Side chains at the interface of a minibinder and a thioesterase domain

The target was a 4-hydroxybenzoyl-CoA thioesterase domain protein from Piscirickettsiaceae: MKWQHPSPFILEHTVSEEDLDFLRHVNNKKYLSWLEWVSWQHSLSVGIDQALQQKVGKIMVVKQHELNYHAGCFLDDELLIGTWVGDQIGCCQRKRFYQIFRKSDQRLVFSGHTLWACMDLKTYRASVIPDEFIQPYLEN

The starting binder was a helical minibinder of 86 residues: DHENLLKEVAILVKHISEEDAGKLIFFLNKAMNEGDLRRLINIADDVIFWFEDMMSQVEEGSDDWKEYSEGKEYAEKALKELKALQ

Predicted complex (target, then binder):
């Protein structure tokens, strides 16, 4: 696999019946739930959990998704779902990137990104991303 | 050279926390001193988002809304100017 990042966080998923639409392809909305799953698991793996968000008083919220479907996925396909965070370029917004490969043929079946923005839980206003949400990803 | 960018930040820092204002000013000064055009573009995008968020939380047409809208206009001008330099 040719990952666009040297150290992606990767989870495996085998396509099951509940992932399929009536055409027996993976339903496009299932990809979004896999992105949400891998993102949260990556966050947890570096120590950014709900307790830390409450302690700091800030949360990241989704502003936009870019979803590119390159190939259909089918029952029993074994998928590698990879993610990484982009560099901190702005102050309150950050991209998270994704790639999904099928193991059998090493094909890139999906790619995309999520644009996240930091919100202060007390004021409900945009806020600078705290170091607590940046540094753990740099230490991996 | 960055008059619109500085005007937008001058408006914004009156309405955000001292901690966020200090961080924004630090990032802005660093990007300006380094000539980091990509970073300046992303800061301008962040400021537009910030003003849009603030405008959504006040009555349209209020004095606060008008001030935030003015700040957003400076940020949009700054973004256009910065993109033209790419």
């Amino acid at each position: 696999m040719k990952w666009q990042h040297p150290s992606p966080f990767i989870l495996e998923h085998t396509v099951s019946e509940e992932d399929l639409d009536f055409l027996r392809h993976v339903n496009n909305k299932k990809y979004l739930s896999w992105l949400e799953w891998v993102s949260w698991q990556h966050s947890l793996s570096v120590g950014i959990d709900q307790a830390l968000q409450q302690k700091v008083g800030k949360i990241m919220v989704v502003k936009q998704h870019e979803l590119n479907y390159h190939a259909g996925c089918f029952l029993d396909d074994e998928l590698l779902i990879g993610t990484w965070v982009g560099d901190q370029i702005g102050c309150c917004q950050r991209k998270r990137f994704y790639q999904i490969f099928r193991k059998s043929d090493q094909r890139l079946v999906f790619s995309g990104h999520t644009l996240w923005a930091c919100m202060d839980l007390k004021t409900y206003r945009a806020s600078v991303i705290p170091d607590e949400f940046i540094q753990p990803y740099l230490e991996n | 050279d960055h008059e619109n960018l500085l005007k937008e930040v001058a408006i914004l820092v009156k309405h955000i926390s001292e901690e966020d204002a200090g961080k924004l000013i630090f990032f802005l000064n660093k990007a300006m001193n380094e000539g980091d055009l990509r970073r300046l573009i992303n800061i301008a995008d962040d400021v537009i988002f910030w003003f849009e968020d603030m405008m959504s939380q006040v009555e349209e047409g209020s004095d606060d809304w008008k001030e935030y809208s003015e700040g957003k206009e400076y940020a949009e001008k700054a973004l256009k100017e910065l993109k033209a330099l790419q």

The site consisted mostly of two stretches of the target, largely loop, around Ile89 to Gln93 and Tyr124 to Val128, with Lys58 and Lys63 alongside. The binder faced them with its second and third helices. Every structure and binding outcome here was computed by a model, and none was measured at the bench. Each design was made from the running best, initially the starting binder, and compared with it.

The first design combined D20W, N42W and Y68Q. Binder Asp20 had formed a salt bridge with target Lys58 and touched Ser127 and Val128, Asn42 had rested on target Ile89, and Tyr68 had grazed target Arg125. Basically, the swaps pushed predicted binding far downward. The binder could no longer be placed reliably. Lost charge pairing or added bulk might have been responsible, but no swap was isolated.

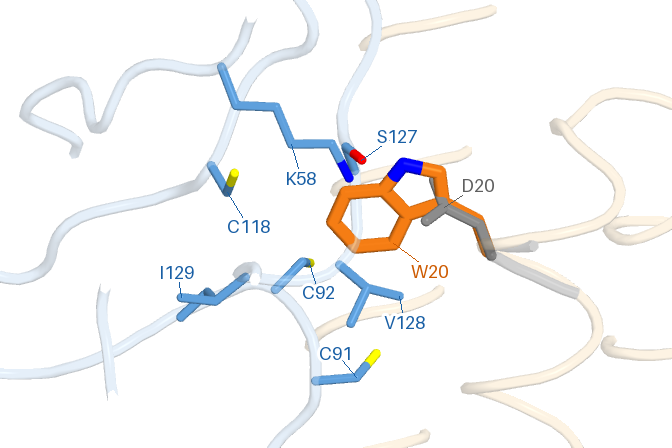
D20W laid onto the earlier pose near target Lys58, Ser127 and Val128, with the old side chain gray, the new one orange and target residues blue. In every panel, a dashed line is a polar contact in that particular model; the discussion ignores those that don't recur across predictions.

Next came N42A, F49L and M54Q. Binder Asn42 had touched target Ile89, Phe49 had nestled among target Lys63, Cys92, Gln93, Ala117 and Ala126, and Met54 had leaned on target Arg125. This binder was expected to bind far less avidly than the running best. No dependable pose emerged to show which swap mattered.

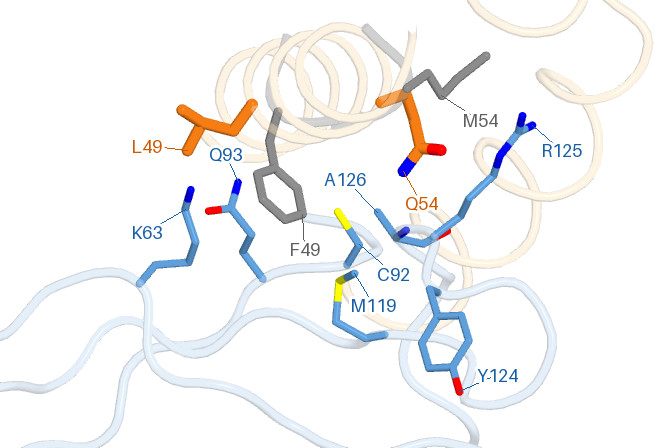
F49L and M54Q laid onto the earlier pose near target Lys63, Gln93 and Arg125.

D53T changed a third-helix aspartate that had hydrogen-bonded to the backbone of target Ala126. Introducing it was predicted to raise binding greatly, and it was carried forward. Thr53 kept that bond and also packed against target Met119 and Arg125, while binder Asp45 gained a salt bridge to target Lys63. Threonine probably fitted because it offered both a hydroxyl for bonding and a methyl for packing.

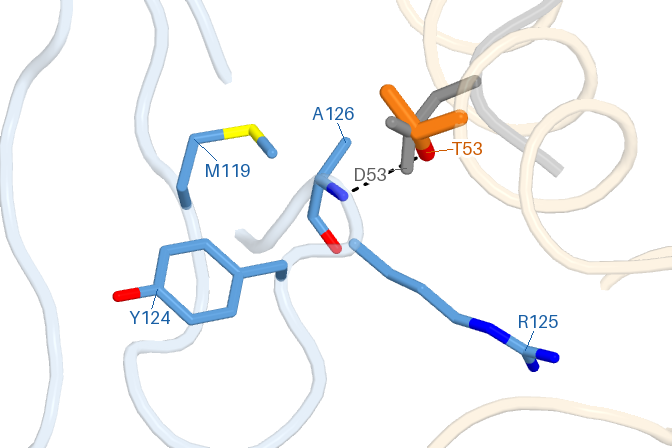
D53T beside target Met119, Arg125 and Ala126.

I43S replaced a third-helix isoleucine that lay against target Gly90. In essence, it sent modelled binding sharply downward, leaving no trustworthy pose. Small, polar serine may have removed hydrophobic packing that supported this part of the binder.

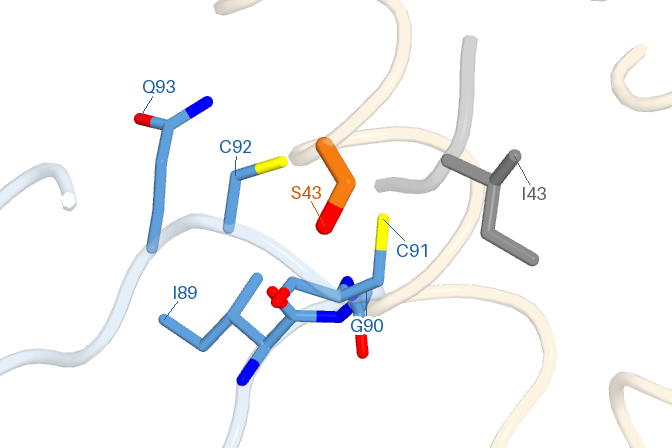
I43S laid onto the earlier pose near target Gly90 and Cys91.

Then N42A appeared alone, where the binder's asparagine touched target Ile89. The binder with it was expected to bind more avidly, and it became the running best. Ala42 still packed on Ile89. Alanine favors helices, and its methyl plausibly suited that greasy neighbor better than an amide had.

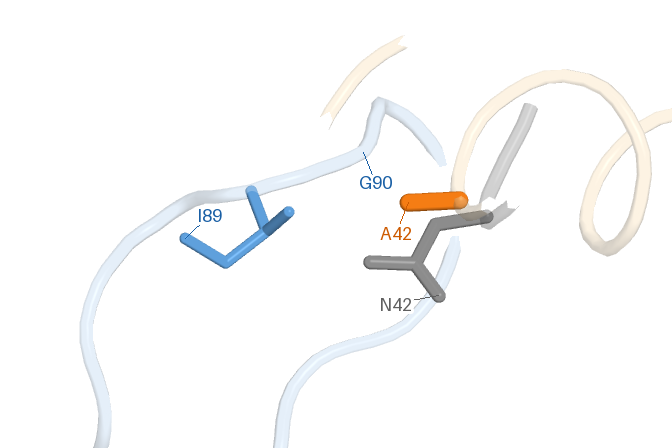
N42A beside target Ile89 and Gly90.

I43L returned to binder Ile43, which by now had no consistent target contact. Introducing it lowered predicted binding severely. Leu43 only brushed target Cys91, so the contacts did not explain the loss. Taken with the serine result, it suggested that isoleucine's particular shape mattered, perhaps within the binder's own fold.

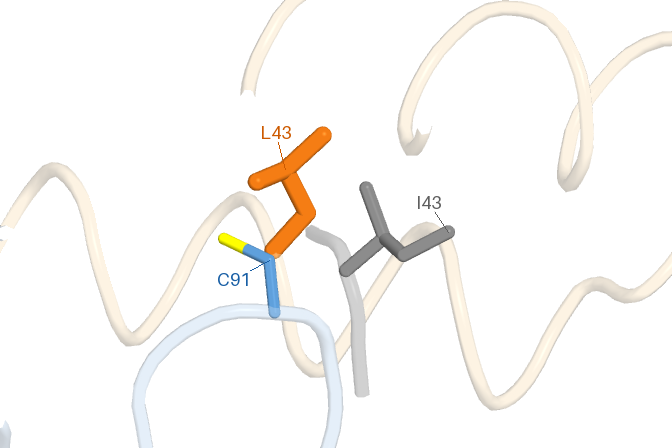
I43L beside target Cys91.

W50M replaced a third-helix tryptophan that covered target Cys92, Ala126, Ser127 and Val128 and hydrogen-bonded to the Ala126 backbone. Basically, computed binding hardly moved, and the swap was not kept. Met50 retained only the packing on Cys92 and Ala126, so a flexible hydrophobic side chain was apparently enough.

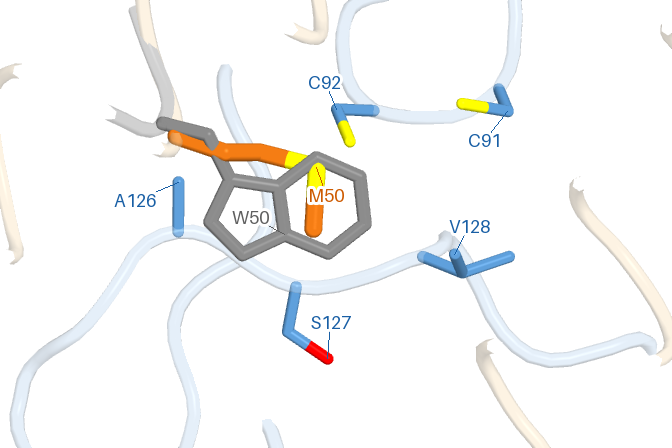
W50M beside target Cys92, Ala126, Ser127 and Val128.

A42V enlarged the binder alanine resting on target Ile89. This binder was expected to bind less avidly than the running best. Val42 reached target Gly90 as well as Ile89, but touching more did not help. Its branched side chain may have crowded the loop or suited the helix less well.

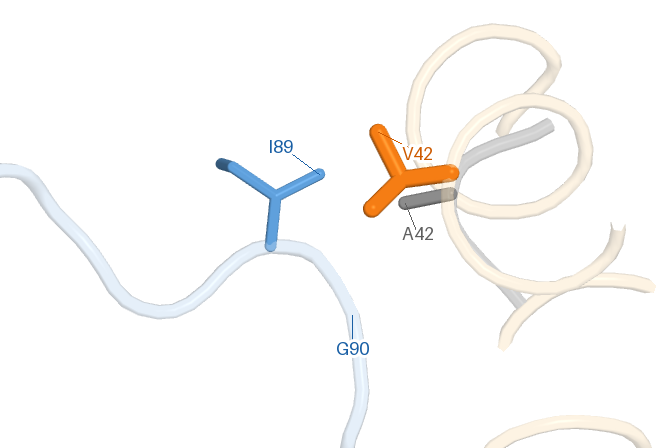
A42V beside target Ile89 and Gly90.

The next design joined E8A, F49L and W50M. Binder Glu8, in the first helix, had no regular target contact. Phe49 touched target Lys63, Ala117, Met119 and Ala126, and Trp50 covered target Cys92 and Ala126 through Val128. Introducing the trio raised predicted binding, and all three were carried forward.

Leu49 packed on target Gln93 and Ala126, Met50 on target Cys92 and Ala126, and binder Lys23 gained a salt bridge to target Asp131. Smaller side chains may have let the binder settle differently. W50M alone had been neutral, but the credit could not be divided further.

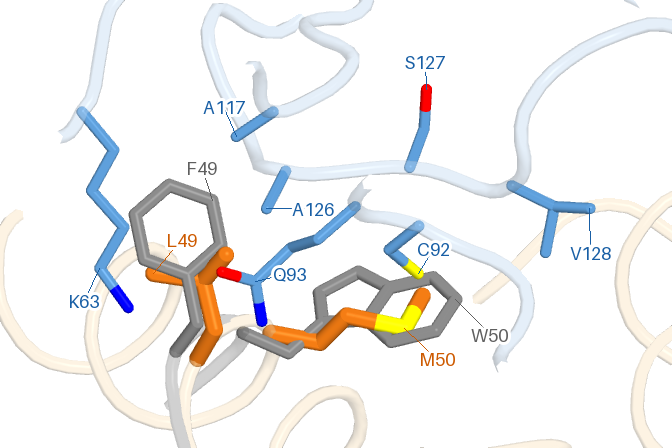
F49L and W50M beside target Cys92, Gln93 and Ala126.

K23I altered that second-helix lysine, which packed on target Val128, hydrogen-bonded to the Ile129 backbone and paired with Asp131. Put simply, it drove predicted binding far downward, and no reliable pose remained. The likely reason was that isoleucine could supply neither polar interaction.

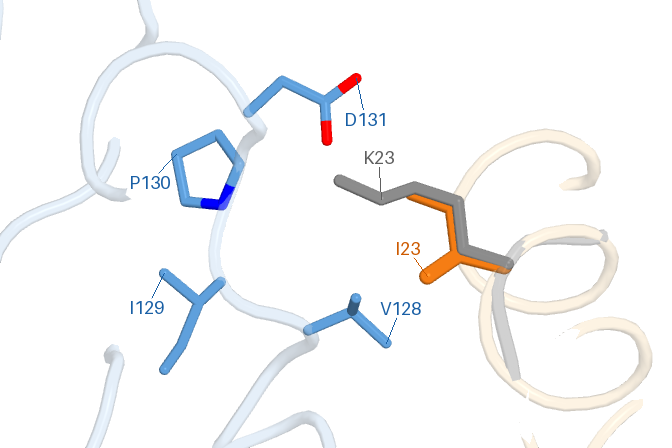
K23I laid onto the earlier pose near target Val128, Ile129 and Asp131.

R38K exchanged a third-helix arginine lying against target Ile89. The binder with it was expected to bind about as avidly as the running best, which stayed in place. Lys38 only skimmed Ile89, suggesting that the arginine's packing contributed little.

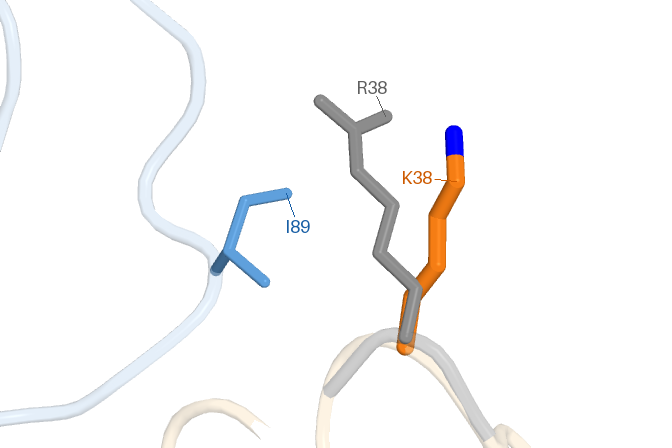
R38K beside target Ile89.

K23E, F51L and M54Y came together. Binder Lys23 had engaged target Val128, Ile129 and Asp131, Phe51 had no lasting target contact, and Met54 lay on target Arg125. Introducing them lowered modelled binding. Leu51 stayed out of contact and Tyr54 still packed on Arg125, but Glu23 put a negative charge near Asp131. Repulsion was a plausible cause, though the other swaps could have contributed.

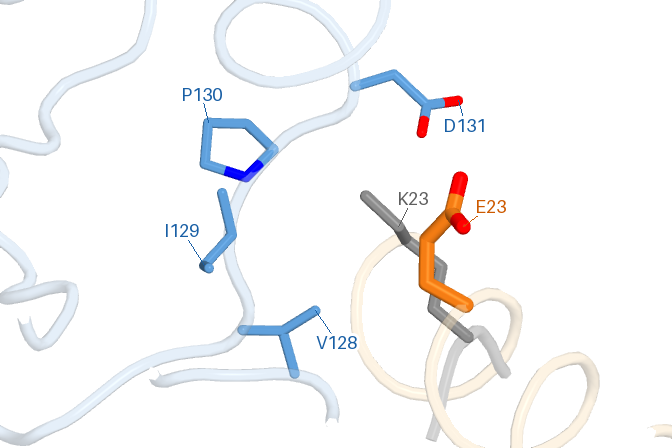
K23E beside target Val128, Ile129 and Asp131.

Another design carried I11V, F27L and R38K. Binder Ile11 had no persistent target contact, Phe27 touched target Gln88 and Cys91, and Arg38 touched target Ile89. Basically, predicted binding stayed about level, and the swaps were left behind. Leu27 kept Cys91, which binder Leu24 now also touched, and Lys38 kept Ile89. An aromatic ring at position 27 seemed dispensable in this combination.

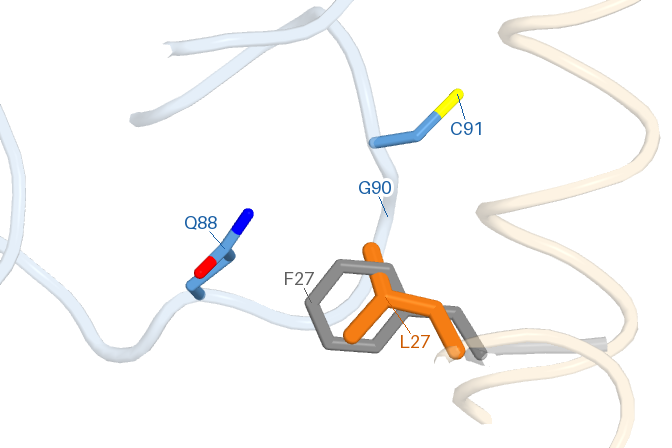
F27L beside target Gln88, Gly90 and Cys91.

T53L replaced the binder threonine that packed on target Arg125 and bonded to the Ala126 backbone. This binder was predicted to bind less avidly than the running best. Leu53 packed on both residues without the hydrogen bond, and binder Lys23 lost its salt bridge. Together with the earlier aspartate, this suggested that the position did best with both packing and bonding.

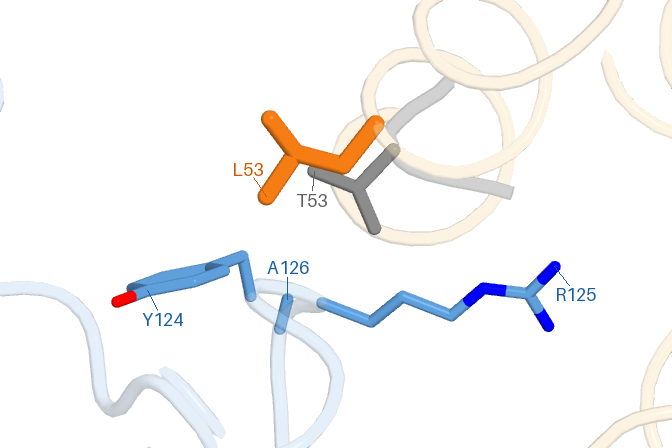
T53L beside target Tyr124, Arg125 and Ala126.

K23L, A42L and I43T followed. Binder Lys23 had held target Val128, Ile129 and Asp131, Ala42 had met target Ile89, and Ile43 had grazed target Gly90. Introducing these swaps cut computed binding drastically, and the binder had no convincing placement. Each position had already proved sensitive on its own, so any of them could have contributed.

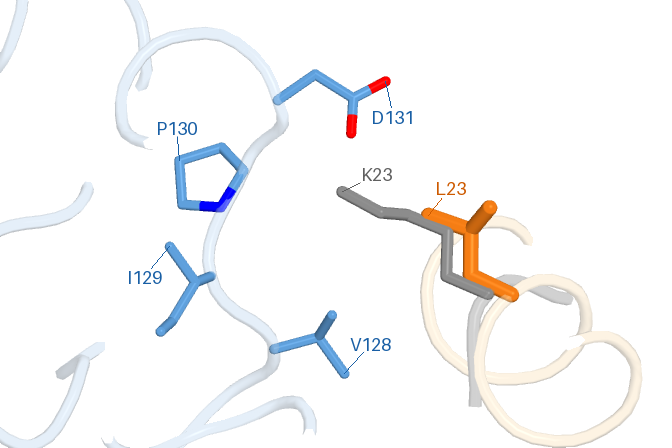
K23L laid onto the earlier pose near target Val128, Ile129 and Asp131.

D46Y changed a third-helix aspartate that hydrogen-bonded to target Gln93 and to the backbone of Cys91 and Cys92. In short, it pushed predicted binding steeply downward, with no credible pose. A compact carboxylate can accept several hydrogen bonds from a loop, an arrangement that bulky tyrosine probably could not reproduce.

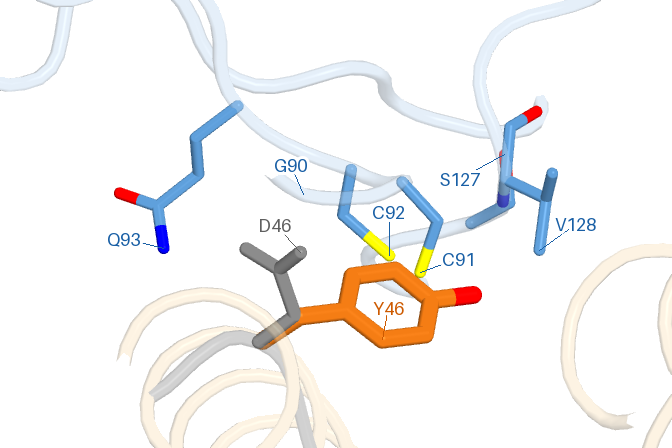
D46Y laid onto the earlier pose near target Cys91, Cys92 and Gln93.

L49D put a charge where the binder's leucine packed on target Gln93 and Ala126. The resulting binder was expected to bind far less avidly than the running best. Asp49 formed a salt bridge with target Lys63, but the packing went, and binder Asp45 and Asp46 lost their hydrogen bonds to Gln93. The charge pair apparently could not repay those losses at a spot that had accepted phenylalanine and leucine.

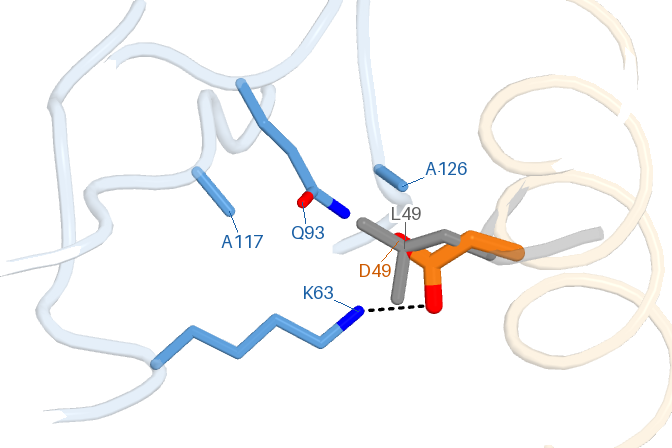
L49D beside target Lys63, Gln93 and Ala126.

D20L replaced the second-helix aspartate that paired with target Lys58 and touched Val128. Introducing it was predicted to lower binding greatly, and no pose could be trusted. Leucine is similar in shape but uncharged, so the salt bridge probably mattered, as it may have in the design containing D20W.

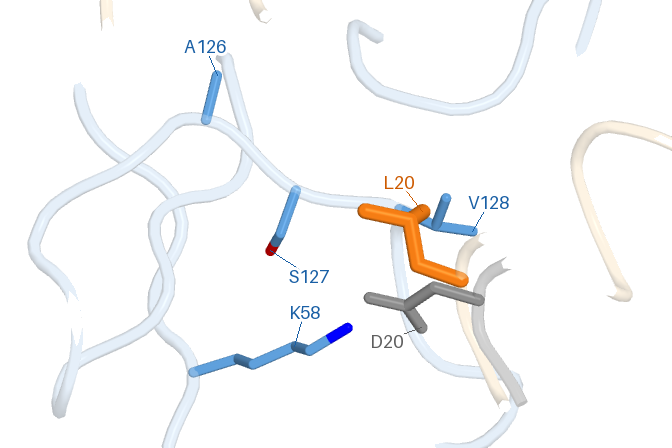
D20L laid onto the earlier pose near target Lys58 and Val128.

The best design overall carried E8A, N42A, F49L, W50M and D53T. Its interface was modelled with confidence, and it was predicted to bind far better than the starting binder.

Its sequence was: DHENLLKAVAILVKHISEEDAGKLIFFLNKAMNEGDLRRLIAIADDVILMFETMMSQVEEGSDDWKEYSEGKEYAEKALKELKALQ

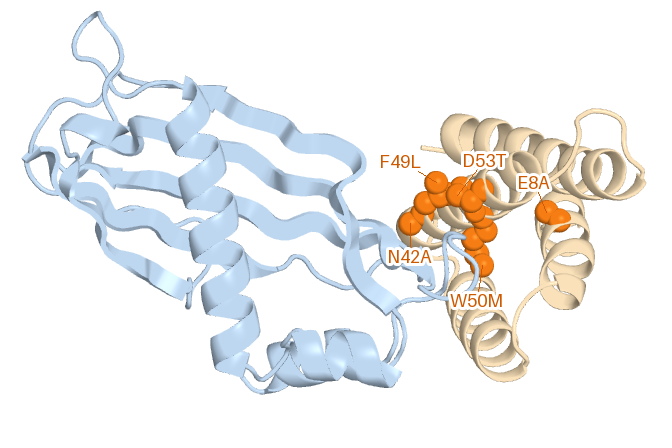
The whole final complex, with the target pale blue, the binder pale orange and side chains that differ from the start as orange spheres.

So what did this target want? The predictions favored three polar anchors on the binder: Asp20 facing target Lys58, Lys23 facing target Asp131 and the Ile129 backbone, and Asp46 bonding to target Cys91 through Gln93. Putting a hydrophobic or aromatic side chain at any of them brought a large predicted loss.

Along the binder's third helix, they favored a small alanine at 42 against target Ile89, isoleucine at 43, and hydrophobic side chains at 49 and 50, where leucine and methionine sufficed. Threonine at 53, packing on target Arg125 while bonding to the Ala126 backbone, gave the clearest gain from a single swap. Binder positions 27 and 38 appeared to tolerate conservative changes. The predictions argued against extra bulk at 42, even a close substitute at 43, and aspartate at 49 or 53.